Editing a nanobody against an esterase

The target is an esterase from Hyphomicrobiales.

Target sequence: MTRTLILPGFRGSFGDHWQAHWLRDDPRAVLVEQDDWERPDLDLWNARLQEVLATTDKALLVAHSLGCLLAARIASSPLAGRVKGAFLVAPCDPALTEKLHPGAIRFGALPEKRLSFPSMLVASRSDPYMQFNEARRLAAAWGSSLVDLGPQGHINVKSGFGRWPMGYRLASLLSRERGRSKSAVGAPQPTSHGAEGPSFRSPLT

Starting nanobody, numbered sequentially rather than by an antibody scheme: QVQLQESGGGLVQPGGSLRLSCAASGTTVSDIALGWYRQAPGKERELVASITSEGSAAYAESVEGRFTISRDNVKNTLYLQMNSLKPEDTAMYYCRDYKTKSWGQGTQVTVSS

Co-folded model of the target and the binder:
């Protein structure tokens, strides 16, 4: 049974956040609890995610912001093989996040190693936590298919992302992309899971 | 209360083998996820291998192909078979019960010529 692991970012994803709705809407979804959402620490967050993955046979990661960096960190874990896909929404640049919130996070440098599992990176052209050209470069480095949502802020409540039905459809394309990458056509896509499919043609912008 | 007791460590030459045991009481190894961790002096404790309640095993890249995690439901015991041991495998080895978040006391493995 594939479990959906929700990975929030700074200050968690509560109330009307699209991840909070995902937790309510999907009976397979589980929040990966962290001890302190106000002082994110990548080593501590990684330890908690590893504990959850240790009890999980198959996982889909659904991450936002700093949660995307946690998902990238778990790719180096012994448990990475249990991750069957990662839906990575609005990853943040730790240096830019530190400038906006001095002393708040301990996340180190932006990880650039290729991820060992299929992934989709959903980016906004107006994200104050990540320049779009950096998001494109990160998707290439990670081997993620890239979804360009246009100018959608940090893809959070403030930018209009409460209940987000398109997010469920995009994540389902990640599963279909995994299945089709083994087809008789054979050729991998130019991005690791970039596709001719709707995942690269999100909103008309 | 869950209690975990590791055994089977010792001194061994490079290329040798050891089998670690973790005897459990207060819990049933067949119903839970379990893991082996190790900690070298001055380093953080790291995951070596884990096994889910359904039997799915995962391994650290540094030990894959050399180590095998398993359990014996009759003896209520978790095992780590360690083959082709290297000096960098030298550490205190701990078993972990993920349900109760319990640790054993550890068993020392020393690999040196």
């Amino acid at each position: 049974m594939t479990r959906t692991l929700i990975l929030p970012g700074f200050r968690g994803s509560f109330g009307d956040h699209w991840q909070a709705h995902w937790l309510r809407d999907d009976p397979r979804a589980v929040l990966v609890e962290q001890d302190d959402w106000e002082r994110p620490d990548l080593d501590l967050w990684n330890a908690r995610l590893q504990e959850v993955l240790a009890t999980t046979d198959k996982a889909l990661l659904v991450a936002h912001s700093l949660g995307c960096l946690l998902a990238a960190r778990i790719a180096s874990s012994p448990l990475a093989g249990r991750v069957k896909g990662a839906f990575l929404v609005a990853p943040c640049d730790p240096a830019l996040t530190e400038k906006l919130h001095p002393g708040a996070i301990r996340f180190g440098a932006l990880p650039e190693k290729r991820l060992s599992f299929p992934s989709m990176l959903v980016a906004s052209r107006s994200d104050p936590y990540m320049q779009f050209n950096e998001a494109r470069r990160l998707a290439a480095a990670w081997g993620s298919s890239l979804v360009d949502l246009g100018p959608q802020g940090h893809i959070n409540v403030k930018s209009g992302f409460g209940r987000w039905p398109m997010g469920y459809r995009l994540a389902s394309l990640l599963s279909r992309e995994r299945g089709r990458s083994k087809s008789a056509v054979g050729a991998p896509q130019p991005t690791s899971h970039g596709a001719e499919g709707p995942s690269f043609r999100s909103p008309l912008t | 209360q869950v209690q975990l007791q590791e055994s089977g460590g010792g001194l061994v030459q490079p290329g040798g083998s050891l089998r670690l045991s973790c005897a459990a009481s207060g819990t049933t190894v067949s119903d839970i996820a379990l893991g082996w961790y190790r900690q070298a002096p001055g380093k953080e404790r790291e995951l070596v291998a884990s096994i889910t309640s359904e039997g799915s095993a995962a391994y650290a890249e540094s030990v894959e192909g050399r180590f095998t995690i398993s359990r014996d439901n009759v003896k209520n015991t978790l095992y780590l078979q360690m083959n082709s041991l290297k000096p960098e495998d030298t550490a205190m080895y701990y078993c972990r019960d993920y349900k109760t978040k319990s640790w054993g006391q550890g068993t020392q493995v020393t690999v040196s010529s």

Every structure here, like every gain, loss or lack of change, is computed rather than measured.

Step 1. What happens when the binder receives I32->T in CDR1 and S50->N in CDR2? I32 has no lasting contact with the target, while S50 hydrogen-bonds to target R82.

Prediction: The pair is expected to help greatly, and this design becomes the parent, the basis for further edits. T32 stays out of contact. N50 keeps the R82 bond, adds one to the backbone of target A54, and rests against target A54 and L79. The longer amide is the likely contributor, though this step does not separate the edits.

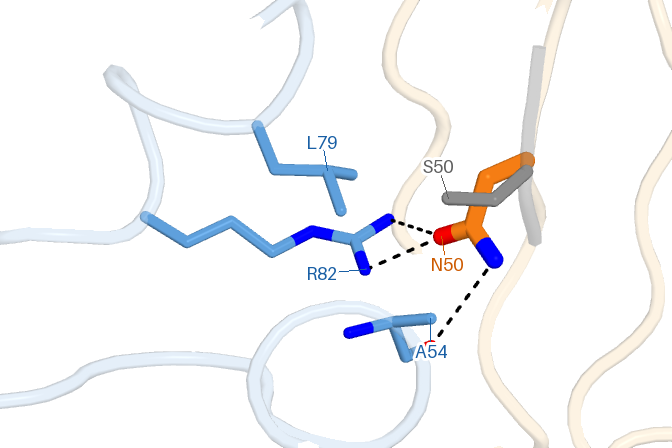
S50->N, with the old side chain gray, the new one orange, and target A54, L79 and R82 blue. Throughout, dashed lines are the polar contacts of just the one model drawn; the text follows the consensus of the predictions, so the two can differ.

Step 2. What does T52->S do in CDR2? T52 lies against target D57 and hydrogen-bonds to it.

Prediction: This is expected to hurt. S52 only grazes target D57 and R82. Serine still has a hydroxyl, so threonine's methyl group probably supplies packing and helps aim the bond.

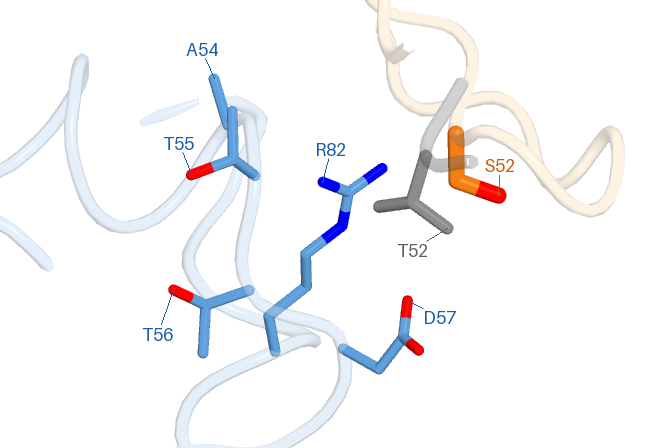
T52->S beside target D57 and R82.

Step 3. How does T52->P fare at the same contact with target D57?

Prediction: Proline is also expected to hurt. It merely brushes target R82 and has no hydroxyl to offer D57, a plausible cause. Binder E54 no longer puts its negative charge near D57, but a similar pairing appears between binder E44 and target D43.

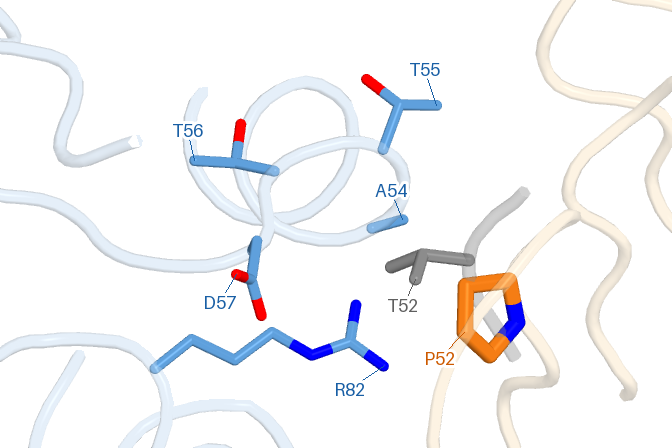
T52->P beside target D57 and R82.

Step 4. What about N50->W with A57->E, both in CDR2? N50 engages target A54, L79 and R82, while A57 just reaches R82.

Prediction: Together they are expected to hurt severely. No reliable bound arrangement emerges, so there are no new contacts to read. Tryptophan may be too large for the space, but the glutamate could contribute too.

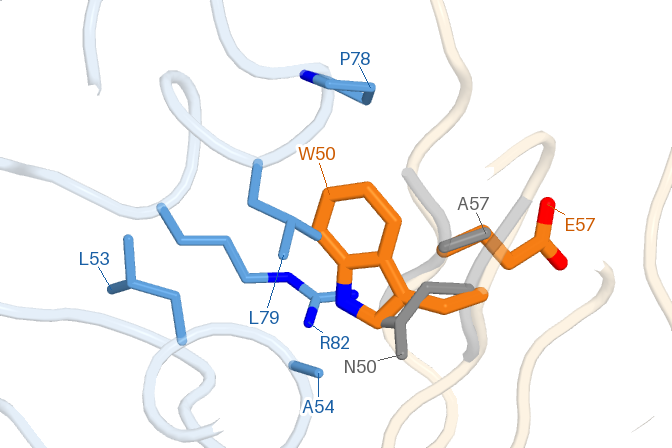
N50->W and A57->E overlaid on the parent's pose, near target A54, L79 and R82.

Step 5. What follows from T52->E with A58->N in CDR2? T52 bonds to target D57, and A58 lightly touches target P78, L79 and R82.

Prediction: These edits are expected to hurt a great deal, and the binder's placement becomes uncertain. Glutamate beside the negative D57 suggests repulsion, although its effect cannot be separated from that of N58.

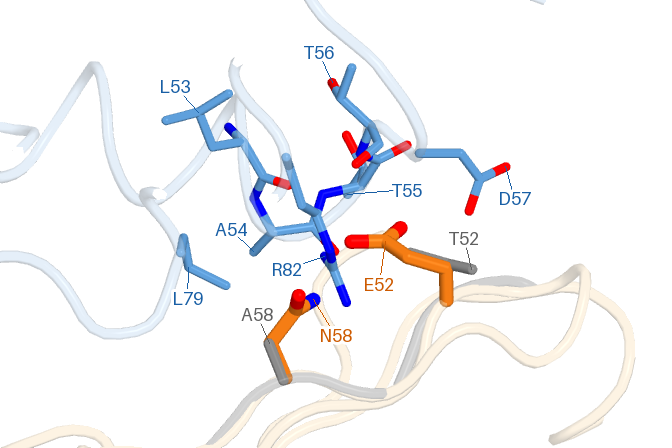
T52->E and A58->N overlaid on the parent's pose, near target D57, L79 and R82.

Step 6. How do N50->F and S56->R affect CDR2? N50 bonds to target A54 and R82, and S56 shares a backbone hydrogen bond with R82.

Prediction: They are expected to hurt badly, leaving no dependable model of the complex. Phenylalanine cannot make the amide's hydrogen bonds, and arginine would bring positive charge near R82. Either could matter.

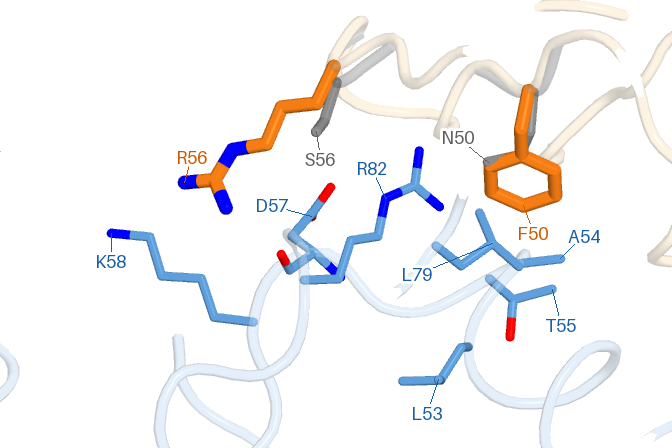
N50->F and S56->R overlaid on the parent's pose, near target A54, D57 and R82.

Step 7. What if N50->S accompanies R96->S in CDR3? N50 contacts target A54, L79 and R82, while R96 forms a salt bridge with E51 on a target helix.

Prediction: The combination is expected to hurt greatly. The binder cannot be placed with confidence, perhaps because two separate contact points lose reach at once.

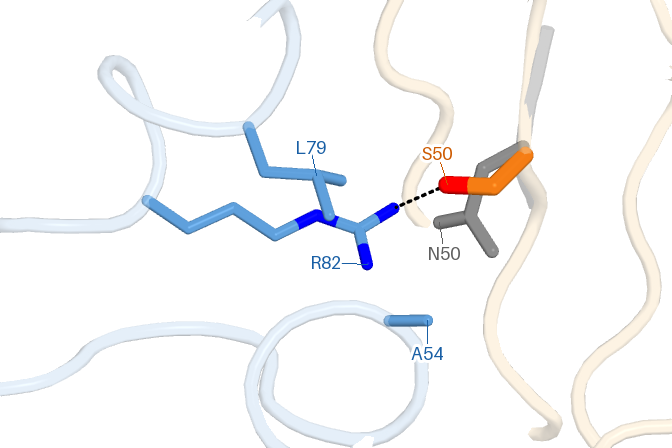
N50->S beside target A54, L79 and R82.

Step 8. What does A33->T do in CDR1? The small A33 sits against T55 on a target helix.

Prediction: It is expected to hurt severely. T33 still meets T55 and even bonds to the backbone of target A54, but binder N50 loses its packing against A54, and binder Y98 loses target E51. The branched side chain may disturb the fit of its neighbours, so an added hydrogen bond need not be a net gain.

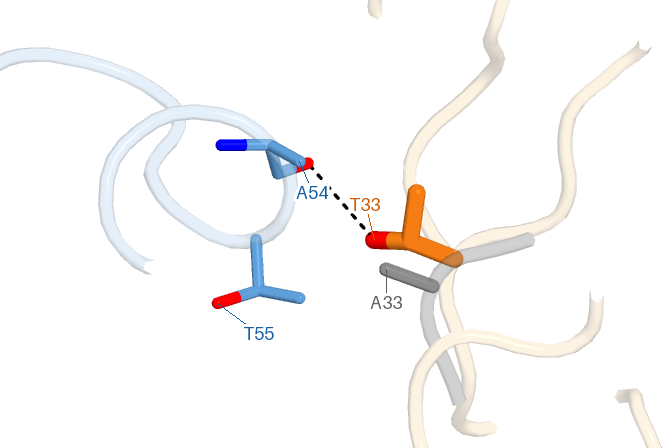
A33->T beside target A54 and T55.

Step 9. How does T52->D fare, replacing the hydroxyl that bonds to target D57?

Prediction: Aspartate is expected to hurt greatly, and no trustworthy pose results. Repulsion between neighbouring carboxylates is the likely reason, consistent with the glutamate variant in step 5.

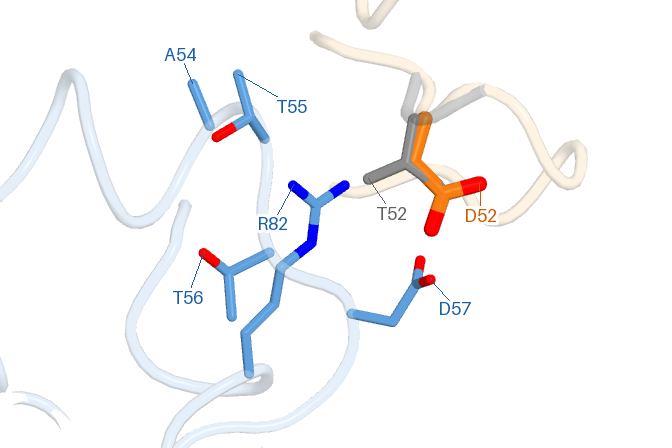
T52->D overlaid on the parent's pose, near target D57 and R82.

Step 10. What comes of T52->I with R96->L? T52 bonds to target D57, and R96 pairs with target E51.

Prediction: The two are expected to hurt. I52 lies against target T55 and D57 without a hydrogen bond, and L96 makes no lasting contact. Binder K101 takes up a salt bridge with E51, and the charge of binder E54 is no longer near D57. However, binder N50 and Y98 lose packing against target A54 and E51 respectively. The missing hydroxyl fits the earlier results at 52, but neither edit is isolated.

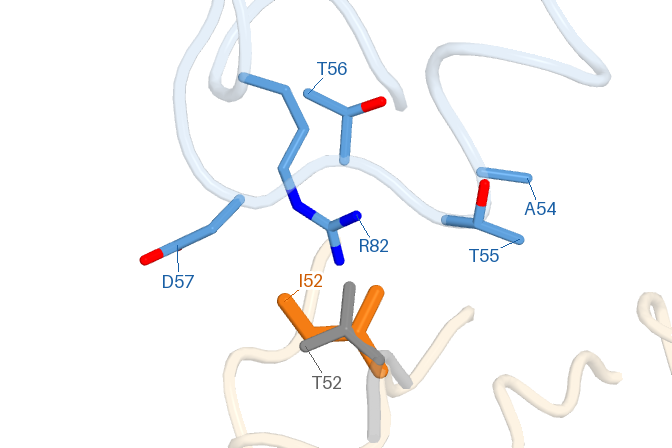
T52->I beside target T55 and D57.

Step 11. What does R96->K do at the salt bridge with target E51?

Prediction: It is expected to make little difference, and the parent stays. K96 keeps the bridge, though binder Y98 loses its contact with E51. Lysine's positive charge apparently serves about as well as arginine's.

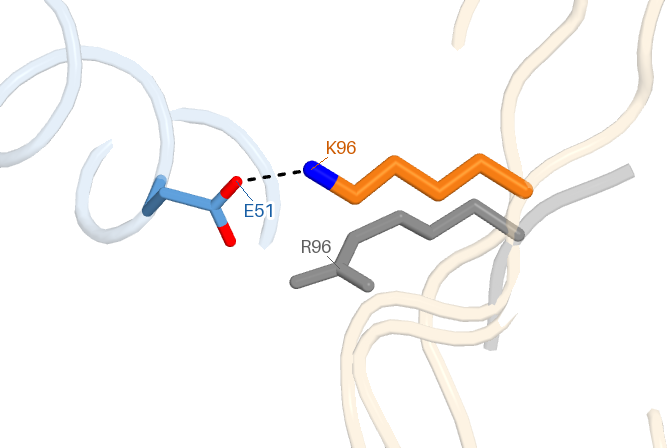
R96->K beside target E51.

Step 12. What about N50->D? The N50 amide bonds to target R82 and to the backbone of target A54.

Prediction: Despite the similar shape, this is expected to hurt severely, with no reliable pose. Aspartate might seem a good partner for R82, but it cannot donate a hydrogen bond to a backbone carbonyl, and its charge may be costly beside target L79.

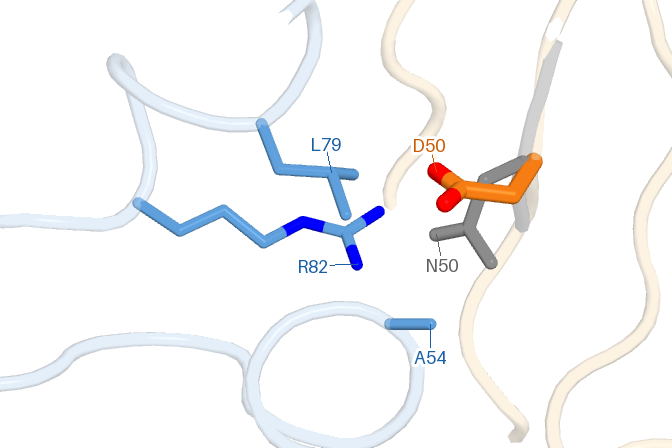
N50->D overlaid on the parent's pose, near target A54, L79 and R82.

Step 13. How does N50->S with E54->R fare in CDR2? N50 contacts target A54, L79 and R82, while binder E54 lies against the like-charged target D57.

Prediction: This pairing is expected to hurt a great deal. S50 retains only the R82 bond, and R54 touches D57 without forming a salt bridge. Any benefit of reversing the charge seems insufficient to offset the lost contacts, and R54 may carry its own cost.

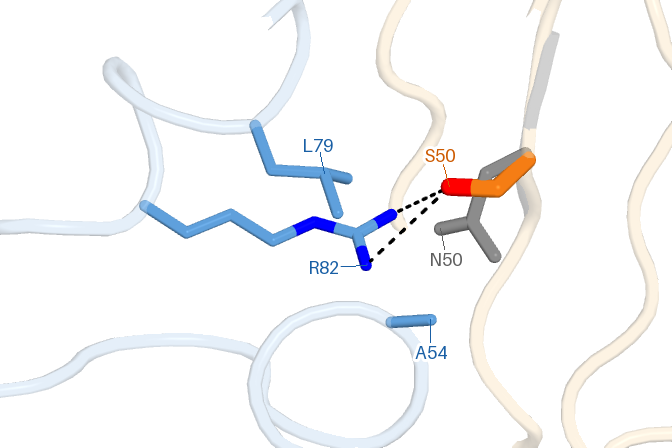
N50->S beside target A54, L79 and R82.

Step 14. What happens in CDR3 with R96->N and Y98->K? R96 pairs with target E51, and Y98 covers the target's helical E51, A54 and T55.

Prediction: The edits are expected to hurt greatly. N96 has no stable contact, K98 meets only A54, and the binder shifts position. Losing the broad aromatic ring and the salt bridge together probably loosens the modelled hold on the helix.

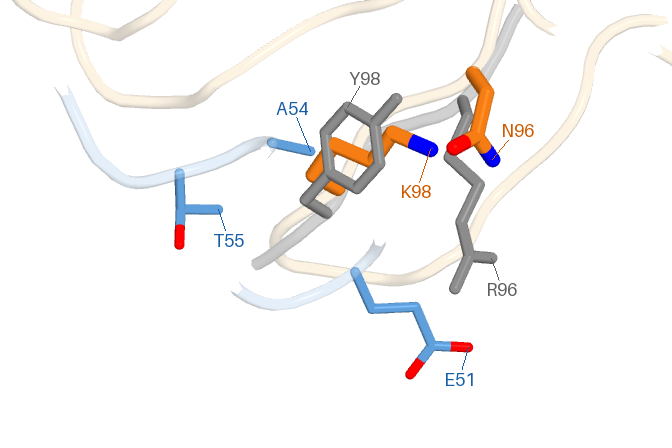
Y98->K and R96->N beside target E51, A54 and T55.

Step 15. What does A33->M do where alanine meets target T55?

Prediction: Methionine is expected to hurt badly, and the complex can no longer be modelled confidently. Taken with the threonine result, this suggests room for only a small side chain.

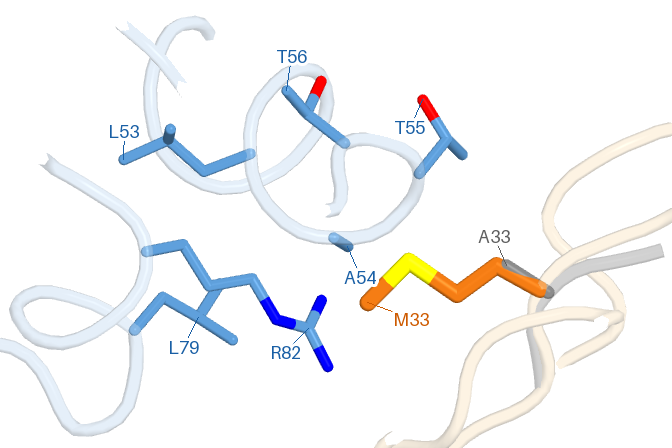
A33->M overlaid on the parent's pose, near target A54 and T55.

Step 16. How does S56->N fare? S56 is linked to target R82 by a backbone hydrogen bond.

Prediction: The edit is expected to help, and it joins the parent. N56 preserves that link and adds a hydrogen bond to the backbone of target D57, while the charge of binder E54 no longer sits close to D57. The amide probably reaches a partner on this loop that serine cannot.

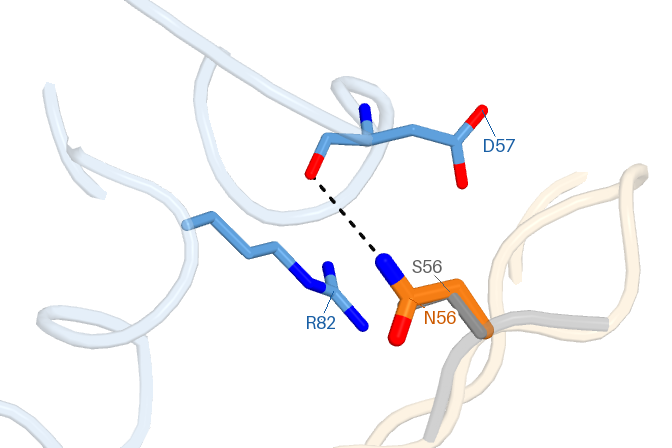
S56->N beside target D57 and R82.

Step 17. What does N50->S do alone in this parent? N50 still contacts target A54, L79 and R82.

Prediction: The reversal is expected to hurt. S50 holds the R82 bond but gives up A54 and L79. This isolates the value of asparagine and supports the reading of step 1.

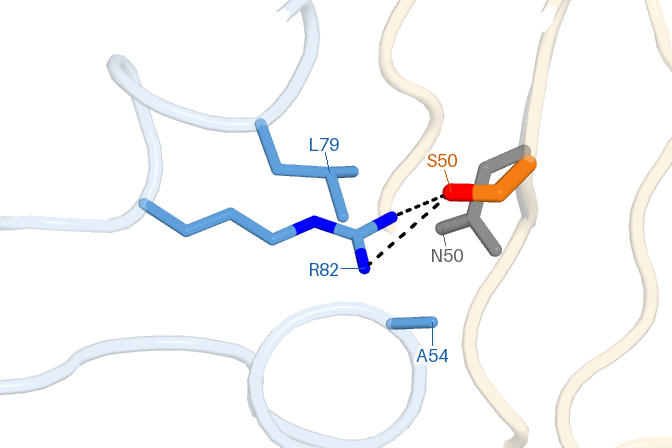
N50->S beside target A54, L79 and R82.

Step 18. What follows from A57->T with R96->Y? A57 skims target R82, and R96 forms the salt bridge with target E51.

Prediction: The pair is expected to help, and both edits are kept. T57 still only skims R82, and Y96 makes glancing contact with E51. These contacts do not explain the gain, and neither edit can take the credit alone.

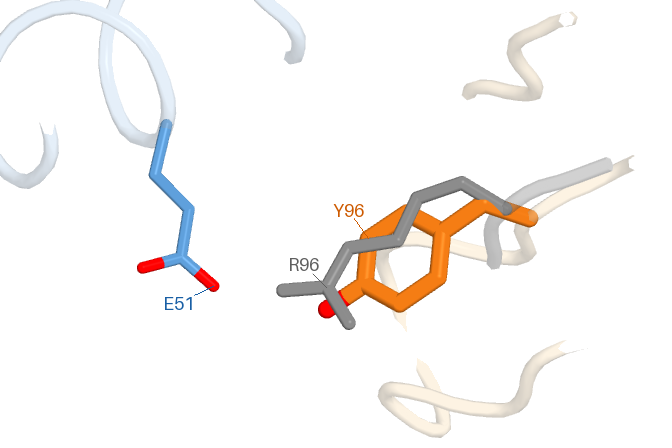
R96->Y beside target E51.

The best design overall carries I32->T, S50->N, S56->N, A57->T and R96->Y. It is predicted to be far better than the start, with a confidently modelled interface.

Final sequence: QVQLQESGGGLVQPGGSLRLSCAASGTTVSDTALGWYRQAPGKERELVANITSEGNTAYAESVEGRFTISRDNVKNTLYLQMNSLKPEDTAMYYCYDYKTKSWGQGTQVTVSS

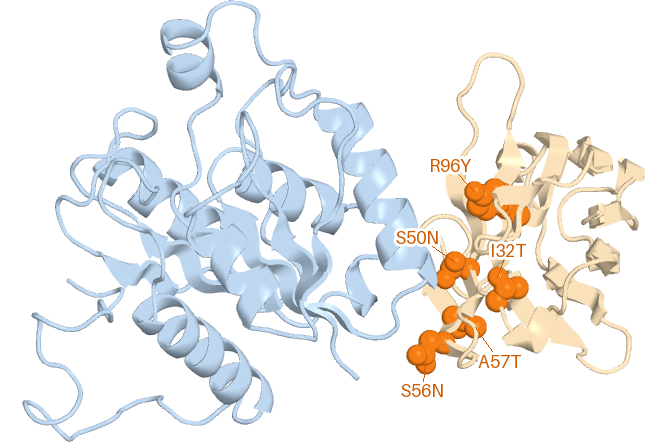
The final complex, with the target pale blue, the binder pale orange, and side chains that differ from the start as orange spheres.

Against this target, the predictions favor compact, neutral hydrogen-bonding side chains at three CDR2 positions. Asparagine at 50 joins target A54, L79 and R82, threonine at 52 bonds to target D57, and asparagine at 56 links target D57 and R82. Around them, the models favor a small alanine at binder 33 against target T55. They also retain binder Y98 over target A54 and T55, and the unedited framework L47 against target P78 and L79.

Binder position 96 is more permissive. Lysine can replace arginine, and tyrosine is favored when paired with T57, with binder K101 supplying the salt bridge to target E51 in the final model. The predictions argue against enlarging 33, shortening 50, removing threonine from 52, or placing an acid at 50 or 52. Aromatic rings at 50 and lysine at 98 also look unfavorable, though they appear only alongside other edits.